# Designing a nanobody against an MmcQ-like protein

The target was an MmcQ-like protein.

Target sequence: MTRDEVIAWCLAQPGAVETYPFGEHVLVVKVTGKAFAYIGFAENSIALRCGVTAEEAAAVRARHPDAMRPMGYQSRHGWNTITLDSSIPDAELQELLAASYDHARS

Starting nanobody, numbered sequentially: QVQLVESGGGLVQAGGSLRLSCAASGRTSSINIMAWFRRAPGKEREFVAAIIWSRGITYYTDSVKGRFTISRDHAKNTVSLQMNSLRPEDTAVYYCAAYYYDSERNVLGWSWGQGTRVTVSA

Modelled complex:
Amino acid sequence: MTRDEVIAWCLAQPGAVETYPFGEHVLVVKVTGKAFAYIGFAENSIALRCGVTAEEAAAVRARHPDAMRPMGYQSRHGWNTITLDSSIPDAELQELLAASYDHARS
Amino acid sequence: QVQLVESGGGLVQAGGSLRLSCAASGRTSSINIMAWFRRAPGKEREFVAAIIWSRGITYYTDSVKGRFTISRDHAKNTVSLQMNSLRPEDTAVYYCAAYYYDSERNVLGWSWGQGTRVTVSA
Repeated sequence: MTRDEVIAWCLAQPGAVETYPFGEHVLVVKVTGKAFAYIGFAENSIALRCGVTAEEAAAVRARHPDAMRPMGYQSRHGWNTITLDSSIPDAELQELLAASYDHARS
Repeated sequence: QVQLVESGGGLVQAGGSLRLSCAASGRTSSINIMAWFRRAPGKEREFVAAIIWSRGITYYTDSVKGRFTISRDHAKNTVSLQMNSLRPEDTAVYYCAAYYYDSERNVLGWSWGQGTRVTVSA
């Protein structure tokens, strides 16, 4: 999936809202006031919540160690940064997007 | 940088159809996504449909799937929304939007049209 496809997918989710809390450099898609996707335009990458703990996030990264890395200090809360280099199958990336969306809704 | 002009709104009875159009002008080579949003009275703006400008892949909110169709015309820099089987709950101001990325300034954003009103009477 490309960055533009990720943006459109996220916005199609019920209650999704585009926001720019850090200015025009990062799109943050929220539901119920909670972020579920960070989409940067300087890098071909996104950030998603892949669980609620650092250990859960690490388990997800282990599936794609070259494309995924911890999202800095947010990794303690399950967040990973994902490079959109086409190495992750589209179906799997959509599952990760859906899981991050579900975390924000709950 | 991009100007958007909607047309095609109006009053229609439930079960009817309308076709919305949006013409893009200005810096249109930077457009990555064309989309339709709507705002019903007293409600938040909601996503309706999008099309990936280069690839033609489409996305819809669940409530309009099977009834609405987004399409593009590269030659005219236009996006259209064919709205069939209209219901009173489709009553809203419909906004055209263009998502762009300006690689020189490393910025992204949406440009918005003025909106076109759609009223669906019972």

All structures and binding outcomes described here were computed, and none was measured.

## CDR2 at the N-terminal helix

R55W came out far behind the starting design in the prediction. Binder Arg55 had formed a salt bridge with target Glu5, and with tryptophan the nanobody could not be placed reliably.

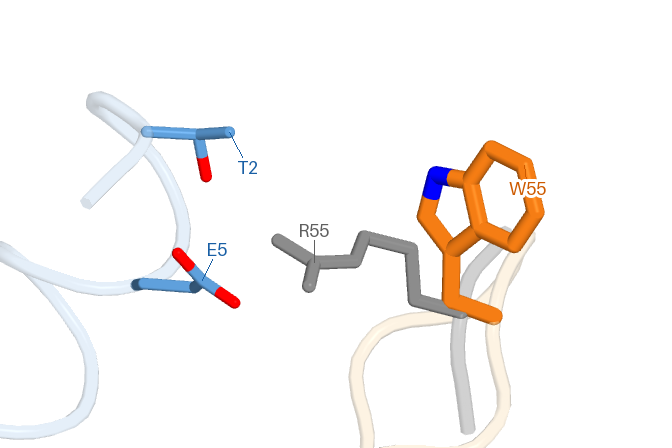
R55W beside target Thr2 and Glu5, with the old side chain gray, the new one orange and target residues blue. These views use one predicted model apiece and draw its polar contacts as dashes; a bond that most other predictions lack is treated as absent in the text.

With R55Y, predicted binding was also greatly reduced, and the pose was again uncertain. Neither neutral ring could pair with the charge of target Glu5, which suggested that the salt bridge mattered. The start remained the running best.

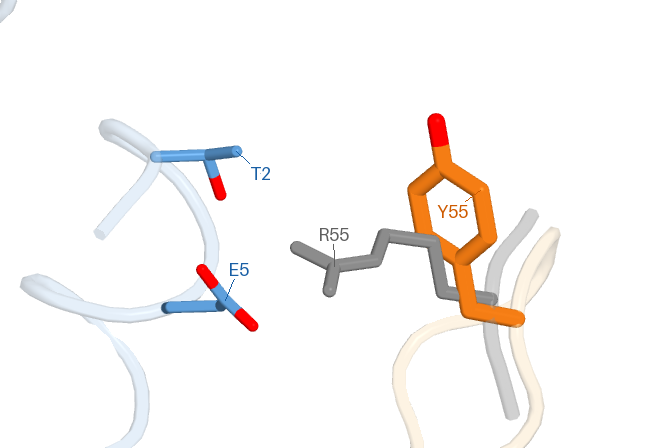
R55Y beside target Thr2 and Glu5.

## The three CDRs across the helix and loops

Y99L/V107I came out ahead in the prediction and became the running best. Binder Leu99 lay against target Ile7 as the tyrosine had, and binder Ile107 kept valine's contacts with target Glu24 and His25. The contacts did not explain the gain or show which change supplied it.

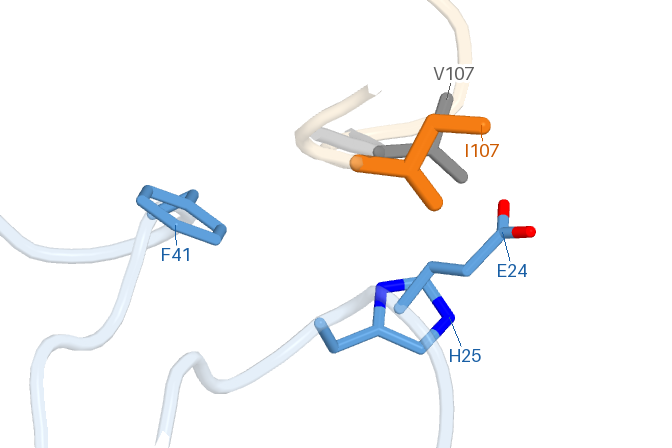
V107I with target Glu24, His25 and Phe41.

Predicted affinity fell sharply with Y59M. Binder Tyr59 had rested on Glu5, Ala8 and Trp9 of the target helix, whereas the mutant had no dependable pose. A flexible chain was probably a poor substitute for the flat ring.

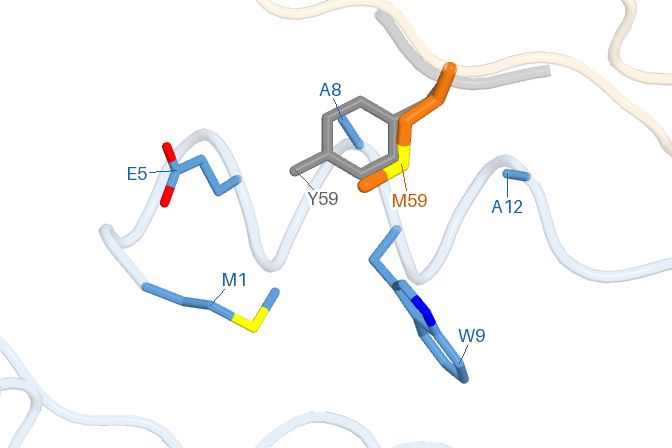
Y59M with target Glu5, Ala8, Trp9 and Ala12.

N32R was predicted to stabilize the complex greatly and was carried forward. Binder Asn32 had hydrogen-bonded to target Asp4, and arginine made a salt bridge there, apparently outweighing the nearby positive charge of target Arg3. Binder Leu99 traded target Ile7 for Phe41, binder Ile107 reached target Phe41 and Ala42, and binder Ile57 and Tyr59 came off target Glu5.

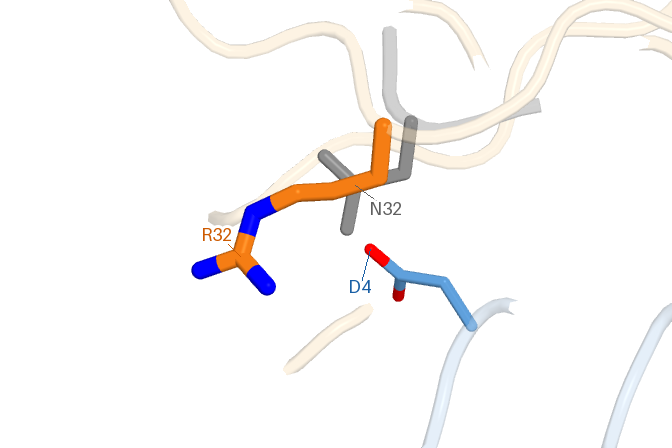
N32R beside target Asp4.

The I33F/W110G mutant was far inferior by the score and had no trustworthy placement. Binder Ile33 had touched target Asp4 and Ile7, while binder Trp110 had covered target Leu11 and Phe41 and hydrogen-bonded to Tyr20. Crowding by phenylalanine, loss of the indole or both could have been responsible.

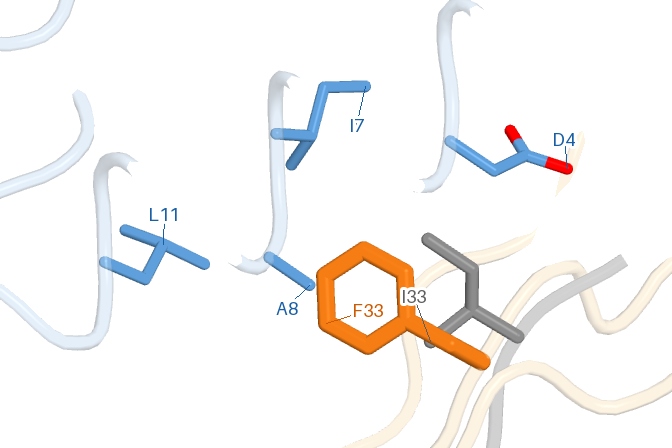
I33F with target Asp4, Ile7, Ala8 and Leu11.

With G109R, predicted affinity rose, and the change joined the running best. Binder Gly109 had made no lasting contact, but arginine formed a salt bridge with Glu24 in a target loop, the likely source of the gain. Binder Ile57 also returned to target Glu5.

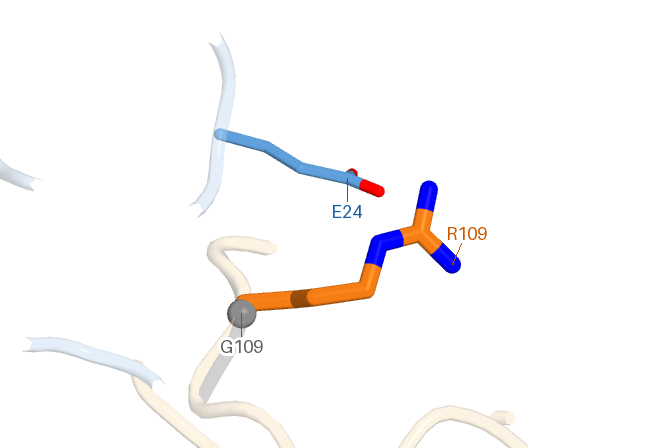
G109R beside target Glu24.

R32S/I107V reduced predicted binding. Binder Ser32 still touched target Asp4 but could not pair with its charge. Target Glu24 lost its contact with binder residue 107 and its salt bridges to binder Arg105 and Arg109, so either acidic site might have accounted for the decline.

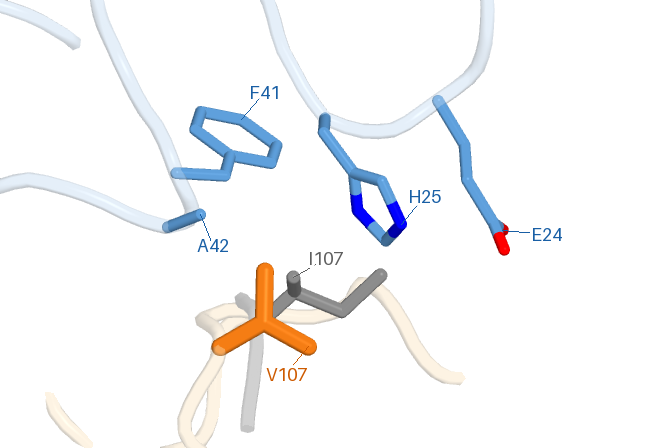
I107V with target Glu24, His25, Phe41 and Ala42.

## CDR3 around target Phe41

L108Y was predicted to destabilize the complex severely. Binder Leu108 had nestled against target Arg3 and Phe41, with a main-chain hydrogen bond to the latter. Tyrosine gained a hydrogen bond to Arg3, but the main-chain bond disappeared and binder Leu99 and Ile107 left Phe41. The ring seemed to fit this site poorly.

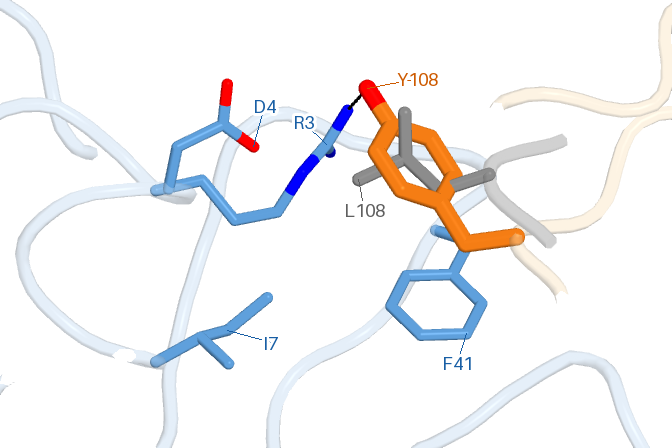
L108Y with target Arg3, Asp4, Ile7 and Phe41.

The reversion L99Y came out far behind in the prediction. Tyrosine touched target Ile7 as well as Phe41, yet binder Leu108 lost target Arg3 and its main-chain bond to Phe41, and binder Ile107 lost target Ala42. The smaller leucine probably let its neighbors settle, and this result pointed to Y99L as a contributor to the earlier gain.

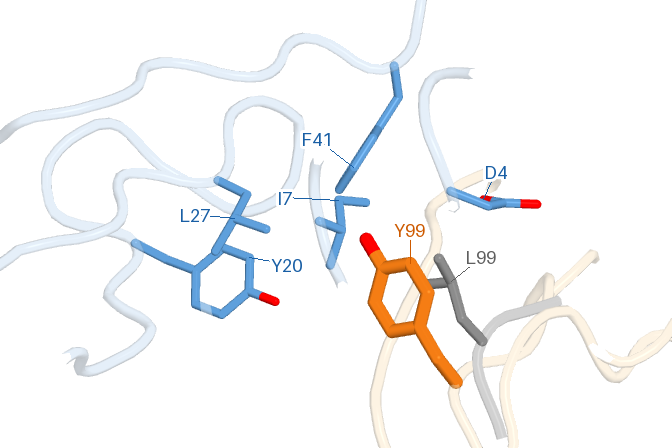
L99Y with target Ile7, Tyr20, Leu27 and Phe41.

Predicted binding was essentially unchanged by I107Y, so the binder kept Ile107. Tyrosine held the same contacts with target Glu24, His25, Phe41 and Ala42 and added a hydrogen bond to Glu24. Such a bond may gain little when water can satisfy both partners.

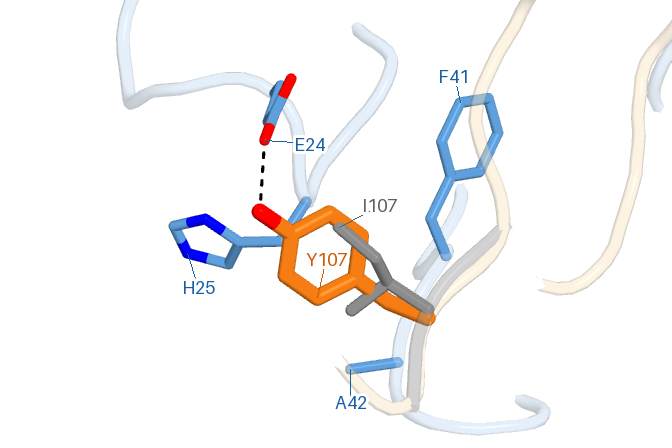
I107Y with target Glu24, His25, Phe41 and Ala42.

## The helix face and the Glu24 and Phe41 loops

I57L/Y59F came out about level in the prediction and was not adopted. Binder Leu57 still met target Glu5, and binder Phe59 still lay on target Ala8 and Trp9. The tyrosine hydroxyl appeared dispensable, at least in this pairing.

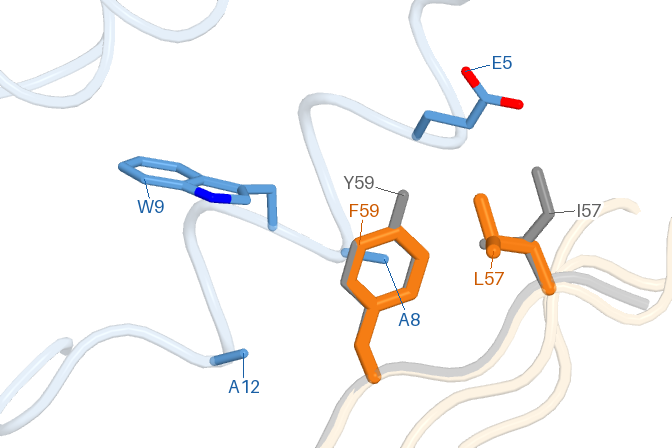
I57L/Y59F with target Glu5, Ala8, Trp9 and Ala12.

With L108N, predicted affinity fell steeply. Asparagine still touched target Phe41 but lost the main-chain bond to it and the contact with target Arg3, while binder Ile107 slipped off target Ala42. A polar amide probably could not reproduce leucine's hydrophobic fit.

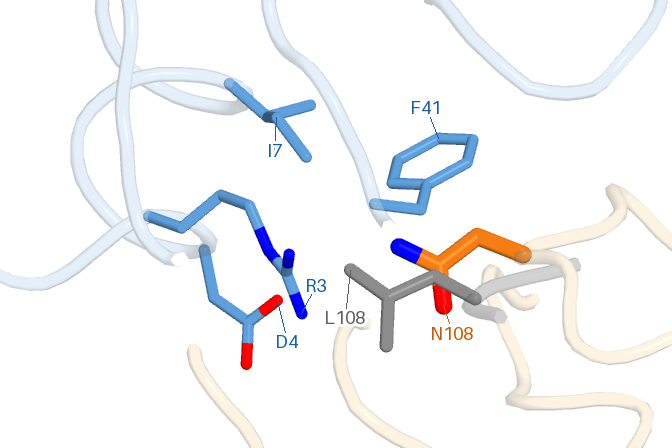
L108N with target Arg3, Asp4, Ile7 and Phe41.

R32N/I107V was inferior to the running best by the score. Binder Asn32 offered target Asp4 a hydrogen bond in place of the salt bridge, and binder Val107 and Arg105 both let go of target Glu24. This agreed with the earlier benefit of N32R, although valine's share was not isolated.

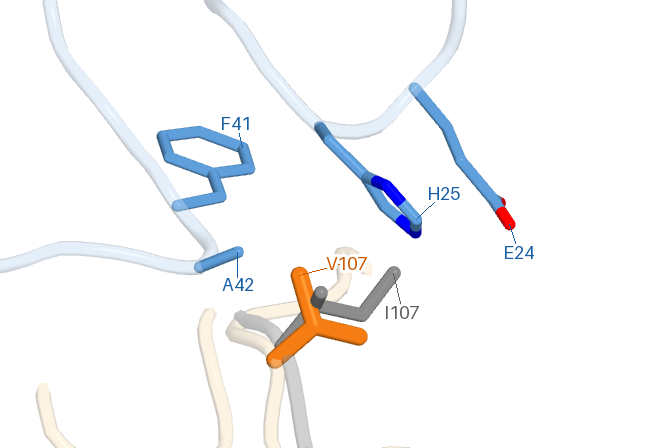
I107V beside target Glu24, His25, Phe41 and Ala42.

Predicted binding was much reduced in the Y59L/R105H mutant. Binder Leu59 retained target Ala8 and Trp9 and added Ala12, but binder His105 lost arginine's salt bridge to target Glu24, and binder Ile57 left target Glu5. Both the missing ring and the missing charge were plausible causes.

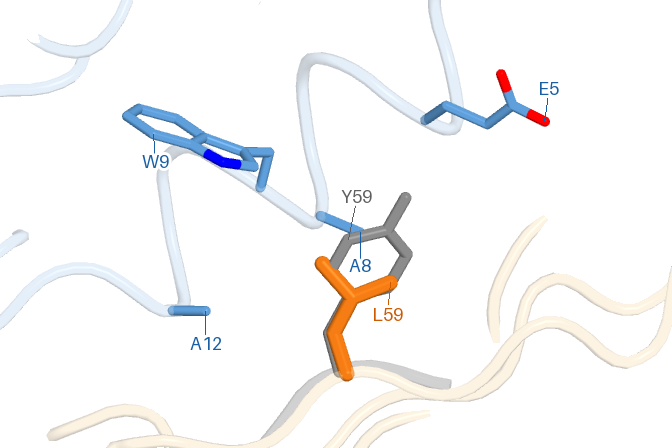
Y59L with target Glu5, Ala8, Trp9 and Ala12.

N106E/L108H fell far behind in the prediction. Binder Asn106 had only grazed target Phe41 and Ala42, and glutamate brushed Ala42 alone. Binder His108 hydrogen-bonded to target Arg3 and the Phe41 backbone, but the bond between the two main chains was gone. Losing leucine may have hurt, as may adding negative charge to a loop facing target Glu24.

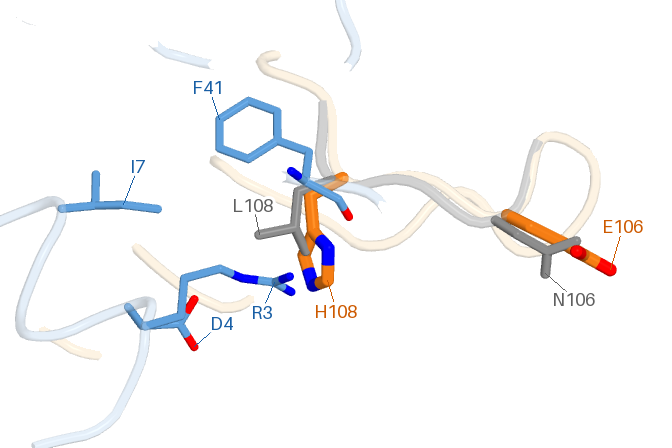
N106E/L108H with target Arg3, Asp4, Ile7 and Phe41.

For I52R/I107V, predicted affinity dropped heavily, and no reliable pose emerged. Binder Ile52 had sat against target Asp4 and Glu5, and binder Ile107 against the Glu24 and Phe41 loops. Arginine may have been too bulky despite its acidic neighbors, but its effect could not be separated from valine's.

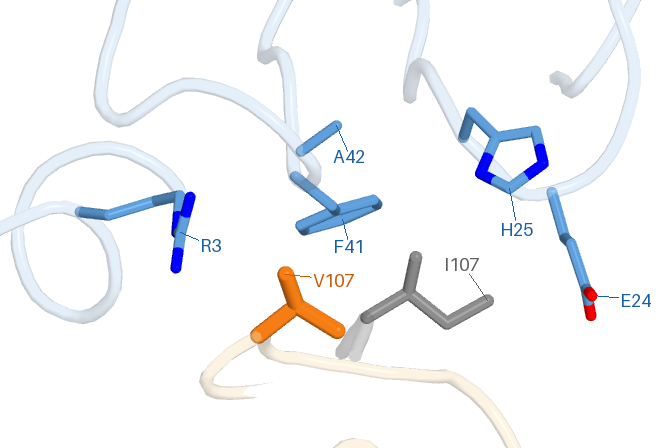
I107V with target Arg3, Glu24, His25, Phe41 and Ala42.

L108V/W110V was far inferior by the score, and the nanobody moved on the target. The main-chain bond of binder residue 108 switched from target Phe41 to Glu24. Binder Val110 met target Glu18 instead of Leu11 and bonded to Tyr20 through its backbone. Binder Tyr59 lost target Trp9 and binder Leu99 lost target Phe41, suggesting that the smaller side chains could not hold the previous arrangement.

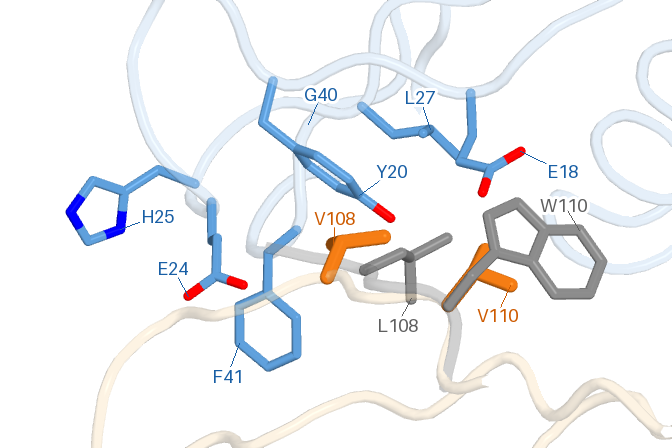
L108V/W110V, with the old binder laid onto the new pose, near target Glu18, Tyr20, Glu24, Leu27 and Phe41.

Y59I was predicted to destabilize the complex strongly. Isoleucine kept target Ala8 but no longer reached Trp9, and binder Ile57 lost target Glu5. As with methionine, a side chain without a ring seemed ill suited to this face of the helix.

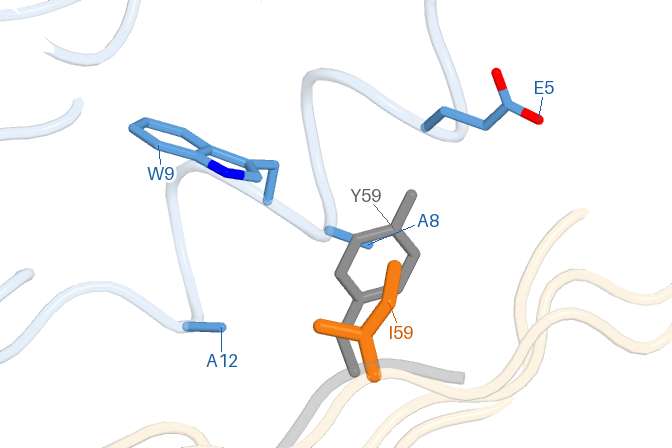
Y59I with target Glu5, Ala8, Trp9 and Ala12.

## The whole interface

The best design was N32R/Y99L/V107I/G109R. It came out far ahead of the start in the prediction, with a confidently modelled interface.

Final sequence: QVQLVESGGGLVQAGGSLRLSCAASGRTSSIRIMAWFRRAPGKEREFVAAIIWSRGITYYTDSVKGRFTISRDHAKNTVSLQMNSLRPEDTAVYYCAALYYDSERNILRWSWGQGTRVTVSA

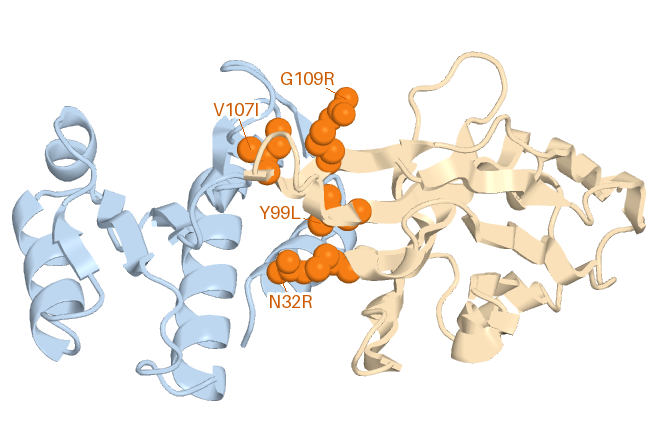
The final complex, with the target pale blue, the binder pale orange and side chains that differ from the start as orange spheres.

The predictions favored binder arginines within reach of the target's acidic residues: Arg32 at Asp4, Arg55 at Glu5 and Arg109 at Glu24, each supported by a single change. Binder Arg105 also paired with target Glu24. Added charge was no guarantee, since the mutant carrying Arg52 fared poorly.

Along the target helix, they favored an aromatic ring at binder position 59, over target Ala8 and Trp9. Around target Phe41, they favored leucine at binder positions 99 and 108, with the main-chain bond from Leu108 intact, while position 107 accepted isoleucine or tyrosine. Binder Ile33, Ile52 and Trp110 seemed worth keeping, although each was changed only alongside another residue. Framework Arg45, paired with target Glu18, and Phe47, on target Leu11 and Ala12, went untested.

The predictions argued against neutral replacements for the binder's salt-bridging arginines, nonaromatic residues at 59, tyrosine at 99 and every replacement tried for Leu108, even those that made new hydrogen bonds.